Substitution analysis of a minibinder against elongation factor P

The target was elongation factor P from Spirochaetota, a bacterial translation factor, and the sequence used may represent a single domain of it. The site was a patch of β-strands and adjoining loops with a mix of hydrophobic, aromatic and polar side chains.

Target sequence: MIKAGAIEKGHCLLIKGDPYLVTEREFVNPGKGAAFSRVKLKNLKTGQVLKETIKTSETVEEADVYDRQVQYLYQDGEAVHVMDTDTYEQFEVPMAGLEEKLQYIKEGETYTLVIWNEQPIDIKLPTKIVYEVTEAPDAVKGDTVTGATKMVTIETGVQVKVPIFIKTGERIMVNTETGEYVERVNS

Starting binder, 69 residues: GLSPARRLFKAIEREAPQMLVALLKSGKYSPEEKQALIKLYAEAMKALLREARRIDRRARRRRGGRRRR

Predicted starting complex, target first:
């Protein structure tokens, strides 16, 4: 239990049986009446955003949420298998809800496993990851349009829309949440 | 900095995950065999770290003084 006046960004709260991450917090003292905290919350299971206003003297139950640093092992159609990089403890994460983000996993990278009530509920990828382009079609002859784009394949097999100047073997930064090209990565 | 033993362990730790994933993706192994490979990997990495630490402790004893002085 934590007093609402002590809630900060990064706290995890249990609300209506679900774990919520506090993403924003505002303390409000209106001069008359009780002070209160306005909080923006993200459901860690569903991603749903919720806004709450809570008197600073009220208490809220904390969610038992913690993170592990894991490496990807494999997937078997029902679950993603991962392993803690320090303890080598294995976890199975249900594939439901993860299919799109799994396309962006690079082998040999470490990711953040989110655990609630001793159960893995999510794998967080860095918002931006650099990938090698494994296949890029040649530009169409005479195509001089500024801002022209094409589809390329990155090392994970995913297709990404990029500027036409991107070539096979180049490295690009991709936003793993949107699937969008961010920039070419040069030395 | 890191001792030579810990530097070697860190180099192995950096490369080993990719090797394990490649074996698991090869299609050559049953689910039971994959689990055996993962357990073998985990035990090997733990043993390497323990040995690296053991080497460091022995080196510190030799530099810090004689064992029978």
């Amino acid at each position: 239990m934590i007093k609402a006046g002590a809630i900060e960004k990064g706290h995890c709260l249990l609300i209506k049986g679900d774990p919520y991450l506090v993403t924003e917090r505002e303390f409000v003292n209106p001069g008359k009446g009780a002070a209160f905290s306005r909080v923006k919350l993200k459901n860690l299971k569903t991603g749903q955003v919720l806004k709450e206003t809570i008197k600073t003297s009220e208490t809220v139950e904390e969610a038992d949420v913690y993170d592990r640093q894991v490496q990807y092992l494999y997937q078997d159609g029902e679950a993603v298998h991962v392993m803690d990089t320090d303890t080598y403890e294995q976890f199975e994460v249900p594939m439901a809800g993860l299919e799109e983000k799994l396309q962006y996993i690079k082998e040999g990278e470490t990711y953040t496993l989110v655990i609630w009530n001793e159960q893995p509920i999510d794998i967080k990828l860095p918002t931006k990851i650099v990938y090698e382009v494994t296949e890029a079609p040649d530009a169409v002859k005479g195509d001089t349009v500024t801002g022209a784009t094409k589809m390329v394949t990155i090392e994970t097999g995913v297709q990404v829309k990029v500027p036409i100047f991107i070539k096979t073997g180049e490295r690009i930064m991709v936003n793993t949440e949107t699937g969008e090209y961010v920039e070419r990565v040069n030395s | 900095g890191l001792s030579p033993a810990r530097r070697l362990f860190k180099a192995i730790e950096r490369e080993a995950p990719q090797m394990l994933v490649a074996l698991l993706k090869s299609g050559k192994y049953s689910p039971e065999e994959k689990q055996a490979l993962i357990k073998l990997y985990a035990e090997a990495m733990k043993a390497l770290l323990r040995e690296a630490r053991r080497i460091d402790r022995r080196a510190r004893r030799r530099r810090g003084g004689r064992r029978r002085r």

The strands presented target Q71, L73, Y74, M83, Y88 and Q90, while a loop supplied E107. In helix 1 of the starting binder, P17 lay against target Q71, L24 against L73, and V21 and K25 against E107, with K25 forming a salt bridge. In helix 2, binder Q35 hydrogen-bonded to target Y74 and Q90, and binder I38 met L73 and Q90. Binder Y41, A42, M45 and K46 gathered around target Y88, with Y41 also reaching M83.

Nothing was measured in the laboratory: all structures were predicted, and each effect was judged from the computed interface. Every candidate was built from, and compared with, the best design up to that point, termed the current lead.

Candidate 1. G65A was predicted to be neutral. Neither glycine nor alanine made a persistent target contact from this position near the end of binder helix 2. Alanine generally favors helices more than glycine does, but no advantage appeared here, and the starting design remained the current lead.

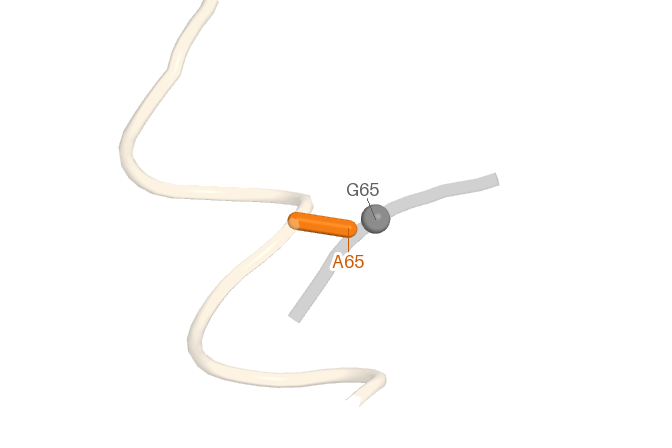
G65A, with no target residue near enough to draw; close-ups show the old side chain in gray, the new one in orange and target residues in blue. Dashes in these pictures mark polar contacts in a single prediction; the discussion ignores those that don't recur across predictions.

Candidate 2. P17M outperformed the starting design in silico by a large margin. Proline in binder helix 1 had touched only target Q71, whereas methionine reached both Q71 and L73. The binder shifted on the site, and its A42 lost contact with target Y88. Replacing a rigid residue that lacks a backbone NH with a flexible, helix-compatible hydrophobe plausibly let the helix settle better against the strands. This candidate became the current lead.

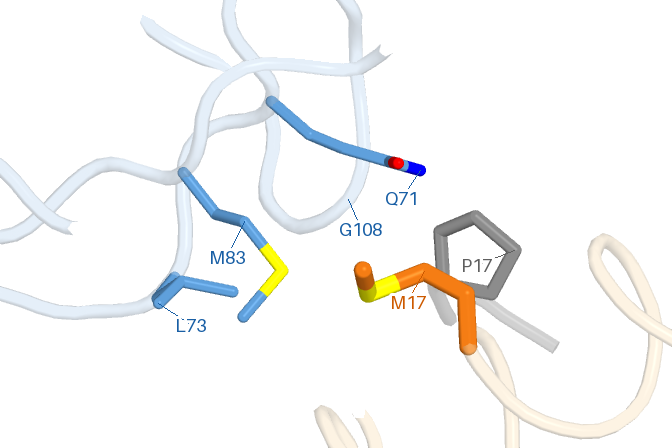
P17M beside target Q71, L73, M83 and G108.

Candidate 3. M17T was predicted to be deleterious. Threonine gave up methionine's contacts with target Q71 and L73 and lay against Q90 instead. Elsewhere, binder Y41 gained packing and a hydrogen bond with target Q90, and binder R53 met target D76, but these additions did not compensate. A short, polar, β-branched residue seemed poorly suited to this helical position, and M17 was retained.

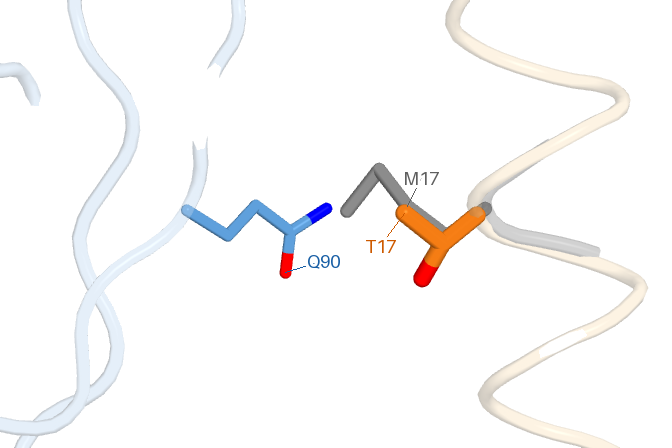
M17T in superimposed binders, with target Q90.

Candidate 4. The substitution R58E left the prediction essentially unchanged. This helix 2 position had no stable contact with the target as either arginine or glutamate, which probably explained why even a charge reversal was tolerated. It was not carried forward.

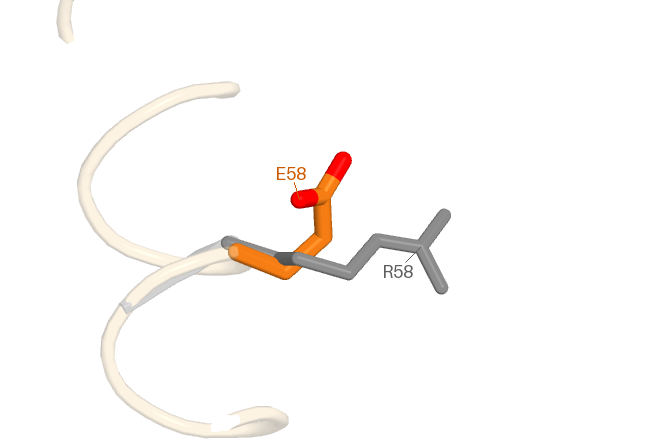
R58E in superimposed binders, with no target residue within drawing distance.

Candidate 5. V21L was predicted to be beneficial. Valine in binder helix 1 had rested against the charged loop residue E107 of the target, while leucine packed against L73 on the strand. The extra carbon apparently brought a branched aliphatic tip to a better-matched, nonpolar partner, and leucine's greater helix propensity may also have helped. The current lead now carried P17M+V21L.

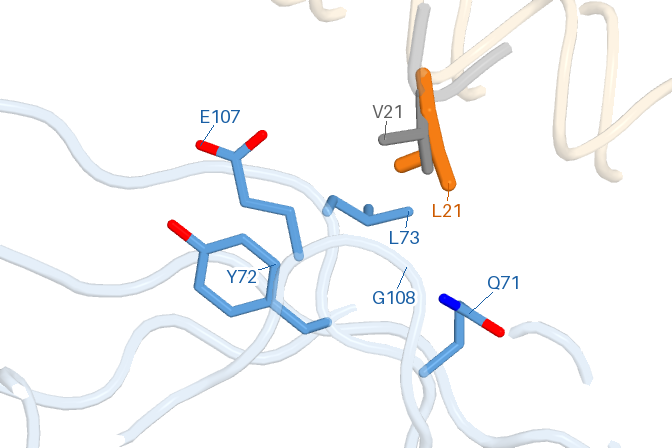
V21L among target Q71, Y72, L73, E107 and G108.

Candidate 6. With Y41L, the binder underperformed the current lead in silico. Tyrosine in helix 2 had spanned target M83 and Y88, but leucine kept only M83. Binder M17 also lost its contact with target L73, and binder Q35 its hydrogen bond to target Q90. The aromatic ring probably supplied the breadth needed to cover both the methionine and the tyrosine of the target, and Y41 was kept.

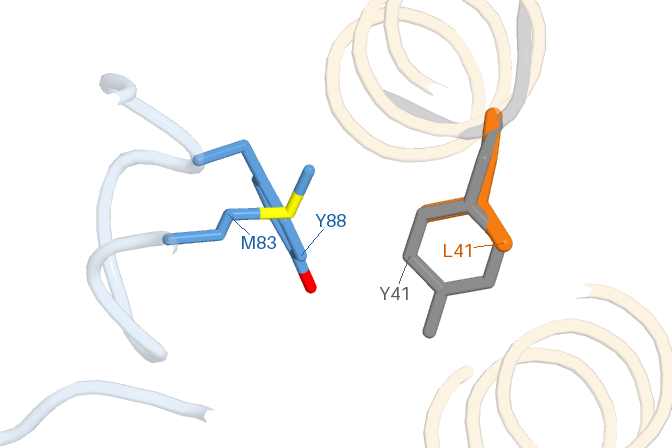
Y41L next to target M83 and Y88.

Candidate 7. I38T performed on a par with the current lead in silico. Isoleucine in binder helix 2 had contacted target L73, Y74 and Q90, of which threonine retained only Q90. The hydrogen bonds from binder Q35 to target Y74 and Q90 also disappeared. The contacts did not explain why these losses were tolerated, although threonine does preserve a compact, β-branched shape. The current lead kept I38.

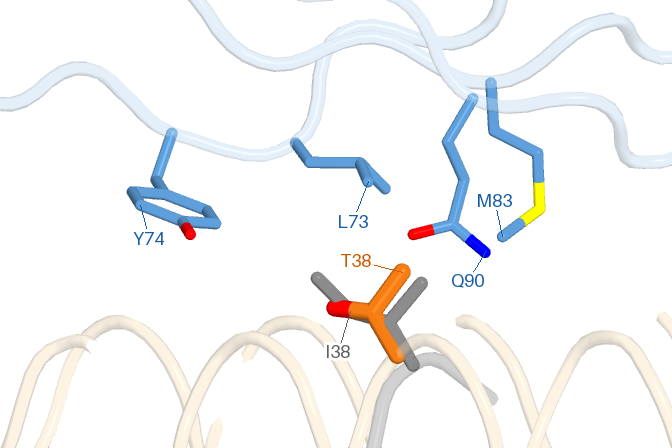
I38T with target L73, Y74, M83 and Q90.

Candidate 8. K34Y was predicted to be strongly deleterious. Lysine in binder helix 2 had lain against target Y74. With tyrosine, the binder adopted a different pose in which the new ring only grazed target Y88. A slender, flexible lysine can lie along an aromatic face, and a rigid ring may not have fitted the same space. The substitution was discarded.

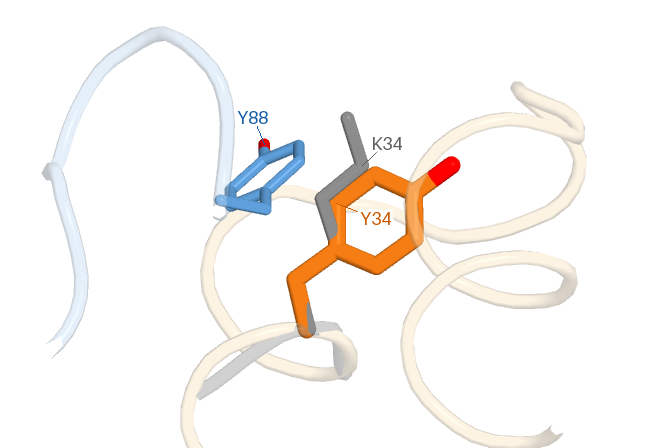
K34Y in overlaid binders, with target Y88.

Candidate 9. E13L underperformed by a wide margin in silico. In the current lead, this helix 1 glutamate both packed against target Y88 and hydrogen-bonded to it. Leucine preserved the packing but had no side-chain acceptor to offer. The result suggested that the polar interaction, presumably with the tyrosine hydroxyl, mattered more here than added hydrophobicity. E13 stayed in place.

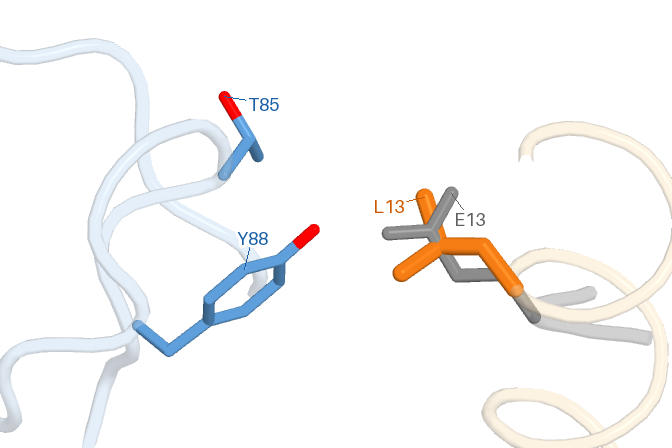
E13L near target T85 and Y88.

Candidate 10. For F9Q, the predicted effect was neutral. Phenylalanine and glutamine each made only glancing contact with target Y88 from binder helix 1. The position appeared too peripheral for the choice between an aromatic ring and a polar amide to matter, and the current lead was unchanged.

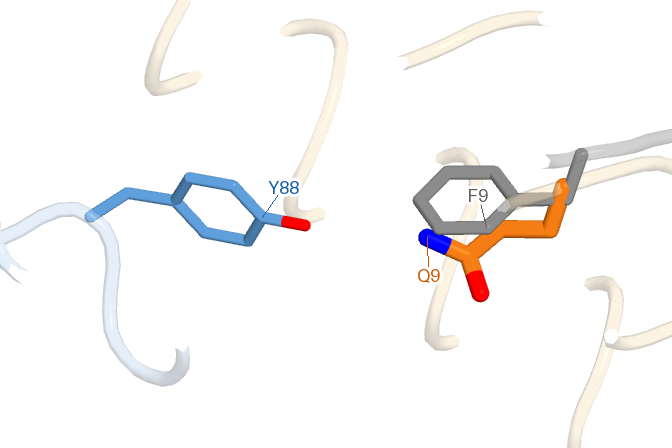
F9Q alongside target Y88.

Candidate 11. M17L roughly matched the current lead in silico. Leucine maintained the contact with target Q71 but not that with L73. Binder A42 regained target Y88, while binder L24 lost target Y74 and binder Q35 lost its hydrogen bond to target Q90. Taken with the proline and threonine results, this suggested that position 17 needed a sizeable, helix-favoring hydrophobe more than it needed to reach L73. M17 was retained.

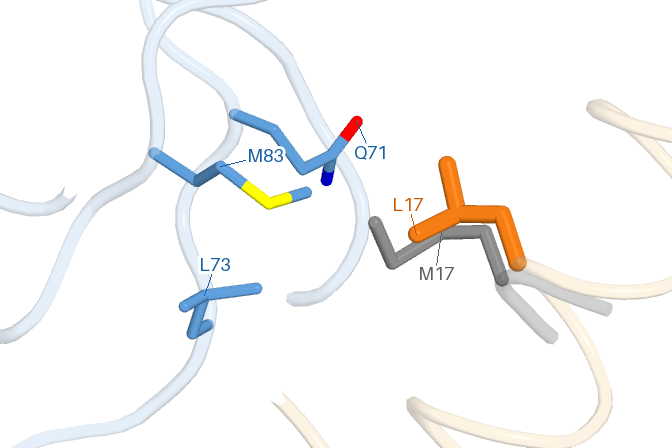
M17L with target Q71, L73 and M83.

Candidate 12. A deleterious effect was predicted for L21S. Leucine's packing against target L73 was lost, and the binder took up another arrangement, with serine at the fringe of target Y88. A small hydroxyl side chain probably could not supply the nonpolar surface that had helped locate helix 1. The candidate was set aside.

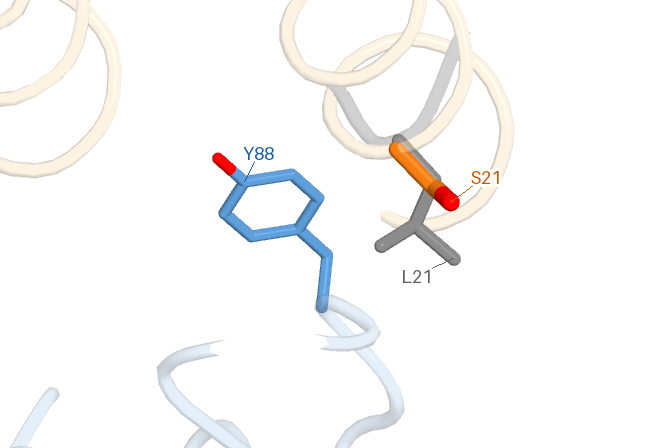
L21S in superimposed binders, with target Y88.

Candidate 13. I38F underperformed severely in silico. Whereas isoleucine had nestled among target L73, Y74 and Q90, the phenylalanine variant could not be placed reliably on the target, so no new contacts could be assigned. Because the smaller threonine had been tolerated, crowding by the bulky ring was a reasonable inference. The substitution was not adopted.

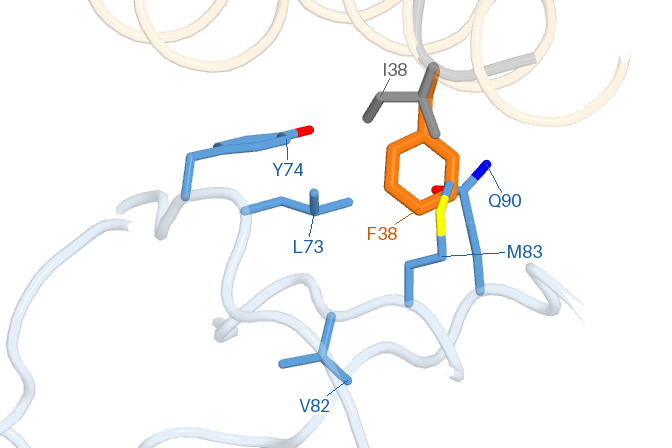
I38F in overlaid binders, with target L73, Y74, V82, M83 and Q90.

Candidate 14. L21M was predicted to be deleterious. Methionine contacted target E107, as the original valine had, instead of L73. Binder L24 also lost target L73, and binder I38 lost target Y74. Hydrophobicity alone therefore seemed insufficient at position 21, where only leucine among the residues tried had engaged L73. L21 remained in the current lead.

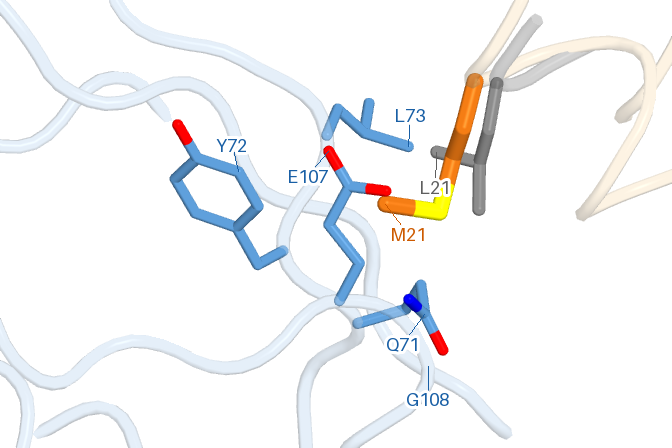
L21M among target Q71, Y72, L73, E107 and G108.

Candidate 15. The L20R variant greatly underperformed the current lead in silico. Leucine in binder helix 1 had only brushed target L73, while arginine formed a hydrogen bond to Q71 and a salt bridge to E107. The binder shifted, bringing its F9, L24 and Q35 against target Y88, E107 and Y74, respectively. However, binder M17, L21 and L24 all lost their packing with target L73. The new polar interactions apparently came at the expense of more valuable hydrophobic ones, and L20 was kept.

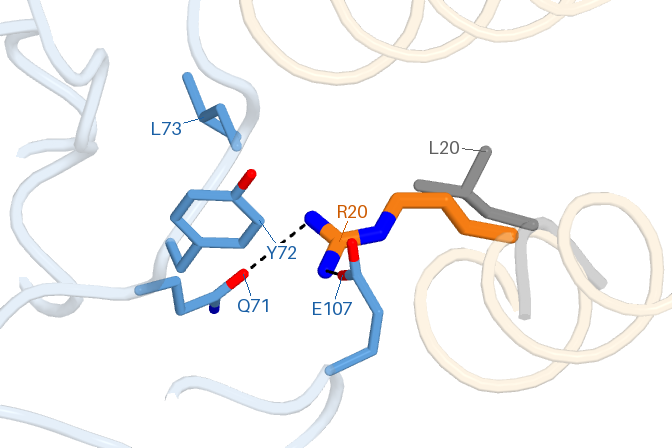
L20R in superimposed binders, with target Q71, Y72, L73 and E107.

Candidate 16. The charge reversal K25E was predicted to be deleterious. Lysine in binder helix 1 had both packed against target E107 and formed a salt bridge with it. The variant docked differently, leaving glutamate in marginal contact with target T87 and Y88. Exchanging an attractive charge pair for a repulsive one probably disfavored the earlier arrangement. K25 was retained.

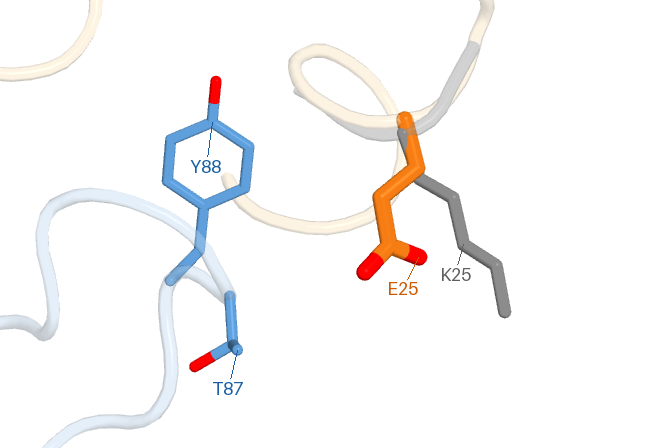
K25E in overlaid binders, with target T87 and Y88.

Candidate 17. For I38K, a strongly deleterious effect was predicted. Isoleucine's contacts with target L73, Y74 and Q90 gave way to a complex with no dependable placement of the binder. Burying a long, charged side chain at this partly hydrophobic spot was probably costly. Together with the threonine and phenylalanine results, this pointed to a need for a compact, uncharged residue, and the current lead stood.

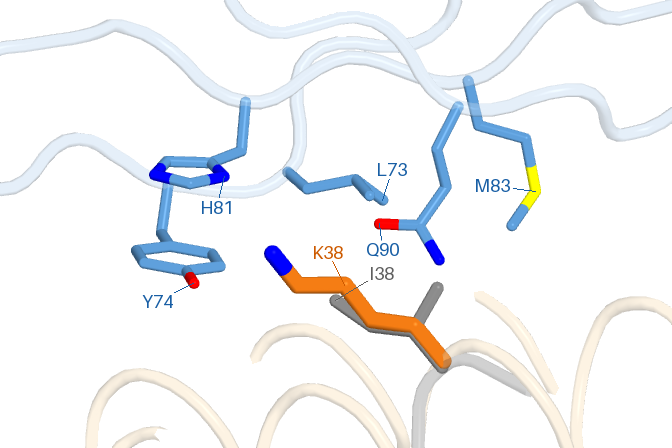
I38K in overlaid binders, with target L73, Y74, H81, M83 and Q90.

The best design overall was candidate 5, carrying P17M+V21L. It far outperformed the starting binder in silico, and its interface was predicted with confidence.

Final sequence: GLSPARRLFKAIEREAMQMLLALLKSGKYSPEEKQALIKLYAEAMKALLREARRIDRRARRRRGGRRRR

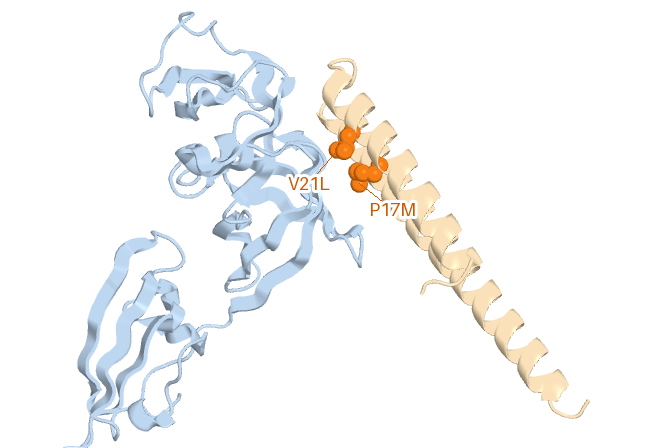
The whole final complex, with the target in pale blue, the binder in pale orange and the side chains changed by P17M+V21L as orange spheres.

The predictions favored a binder that covered target L73 and its neighbors with the hydrophobic face of helix 1. Binder position 17 was best served by methionine or leucine against target Q71, and position 21 by leucine against L73, with binder L24 extending the patch to target Y74. On helix 2, they favored a compact isoleucine or threonine at position 38, lysine at 34 against target Y74, and tyrosine at 41 across target M83 and Y88. Flanking this core, they favored a hydrogen-bonding glutamate at binder position 13 for target Y88 and a positively charged lysine at 25 for target E107. Binder L24, Q35, M45 and K46 also belonged to the interface but were never substituted, so their preferences remained unknown, while the changes tried at positions 9, 58 and 65 made little difference.

The predictions disfavored proline or threonine at binder position 17, valine, serine or methionine at 21, a bulky or charged residue at 38, tyrosine at 34, leucine at 13 or 41, and a negative charge at 25. They also argued against adding polar contacts, as arginine did at position 20, when the price was the hydrophobic packing around target L73.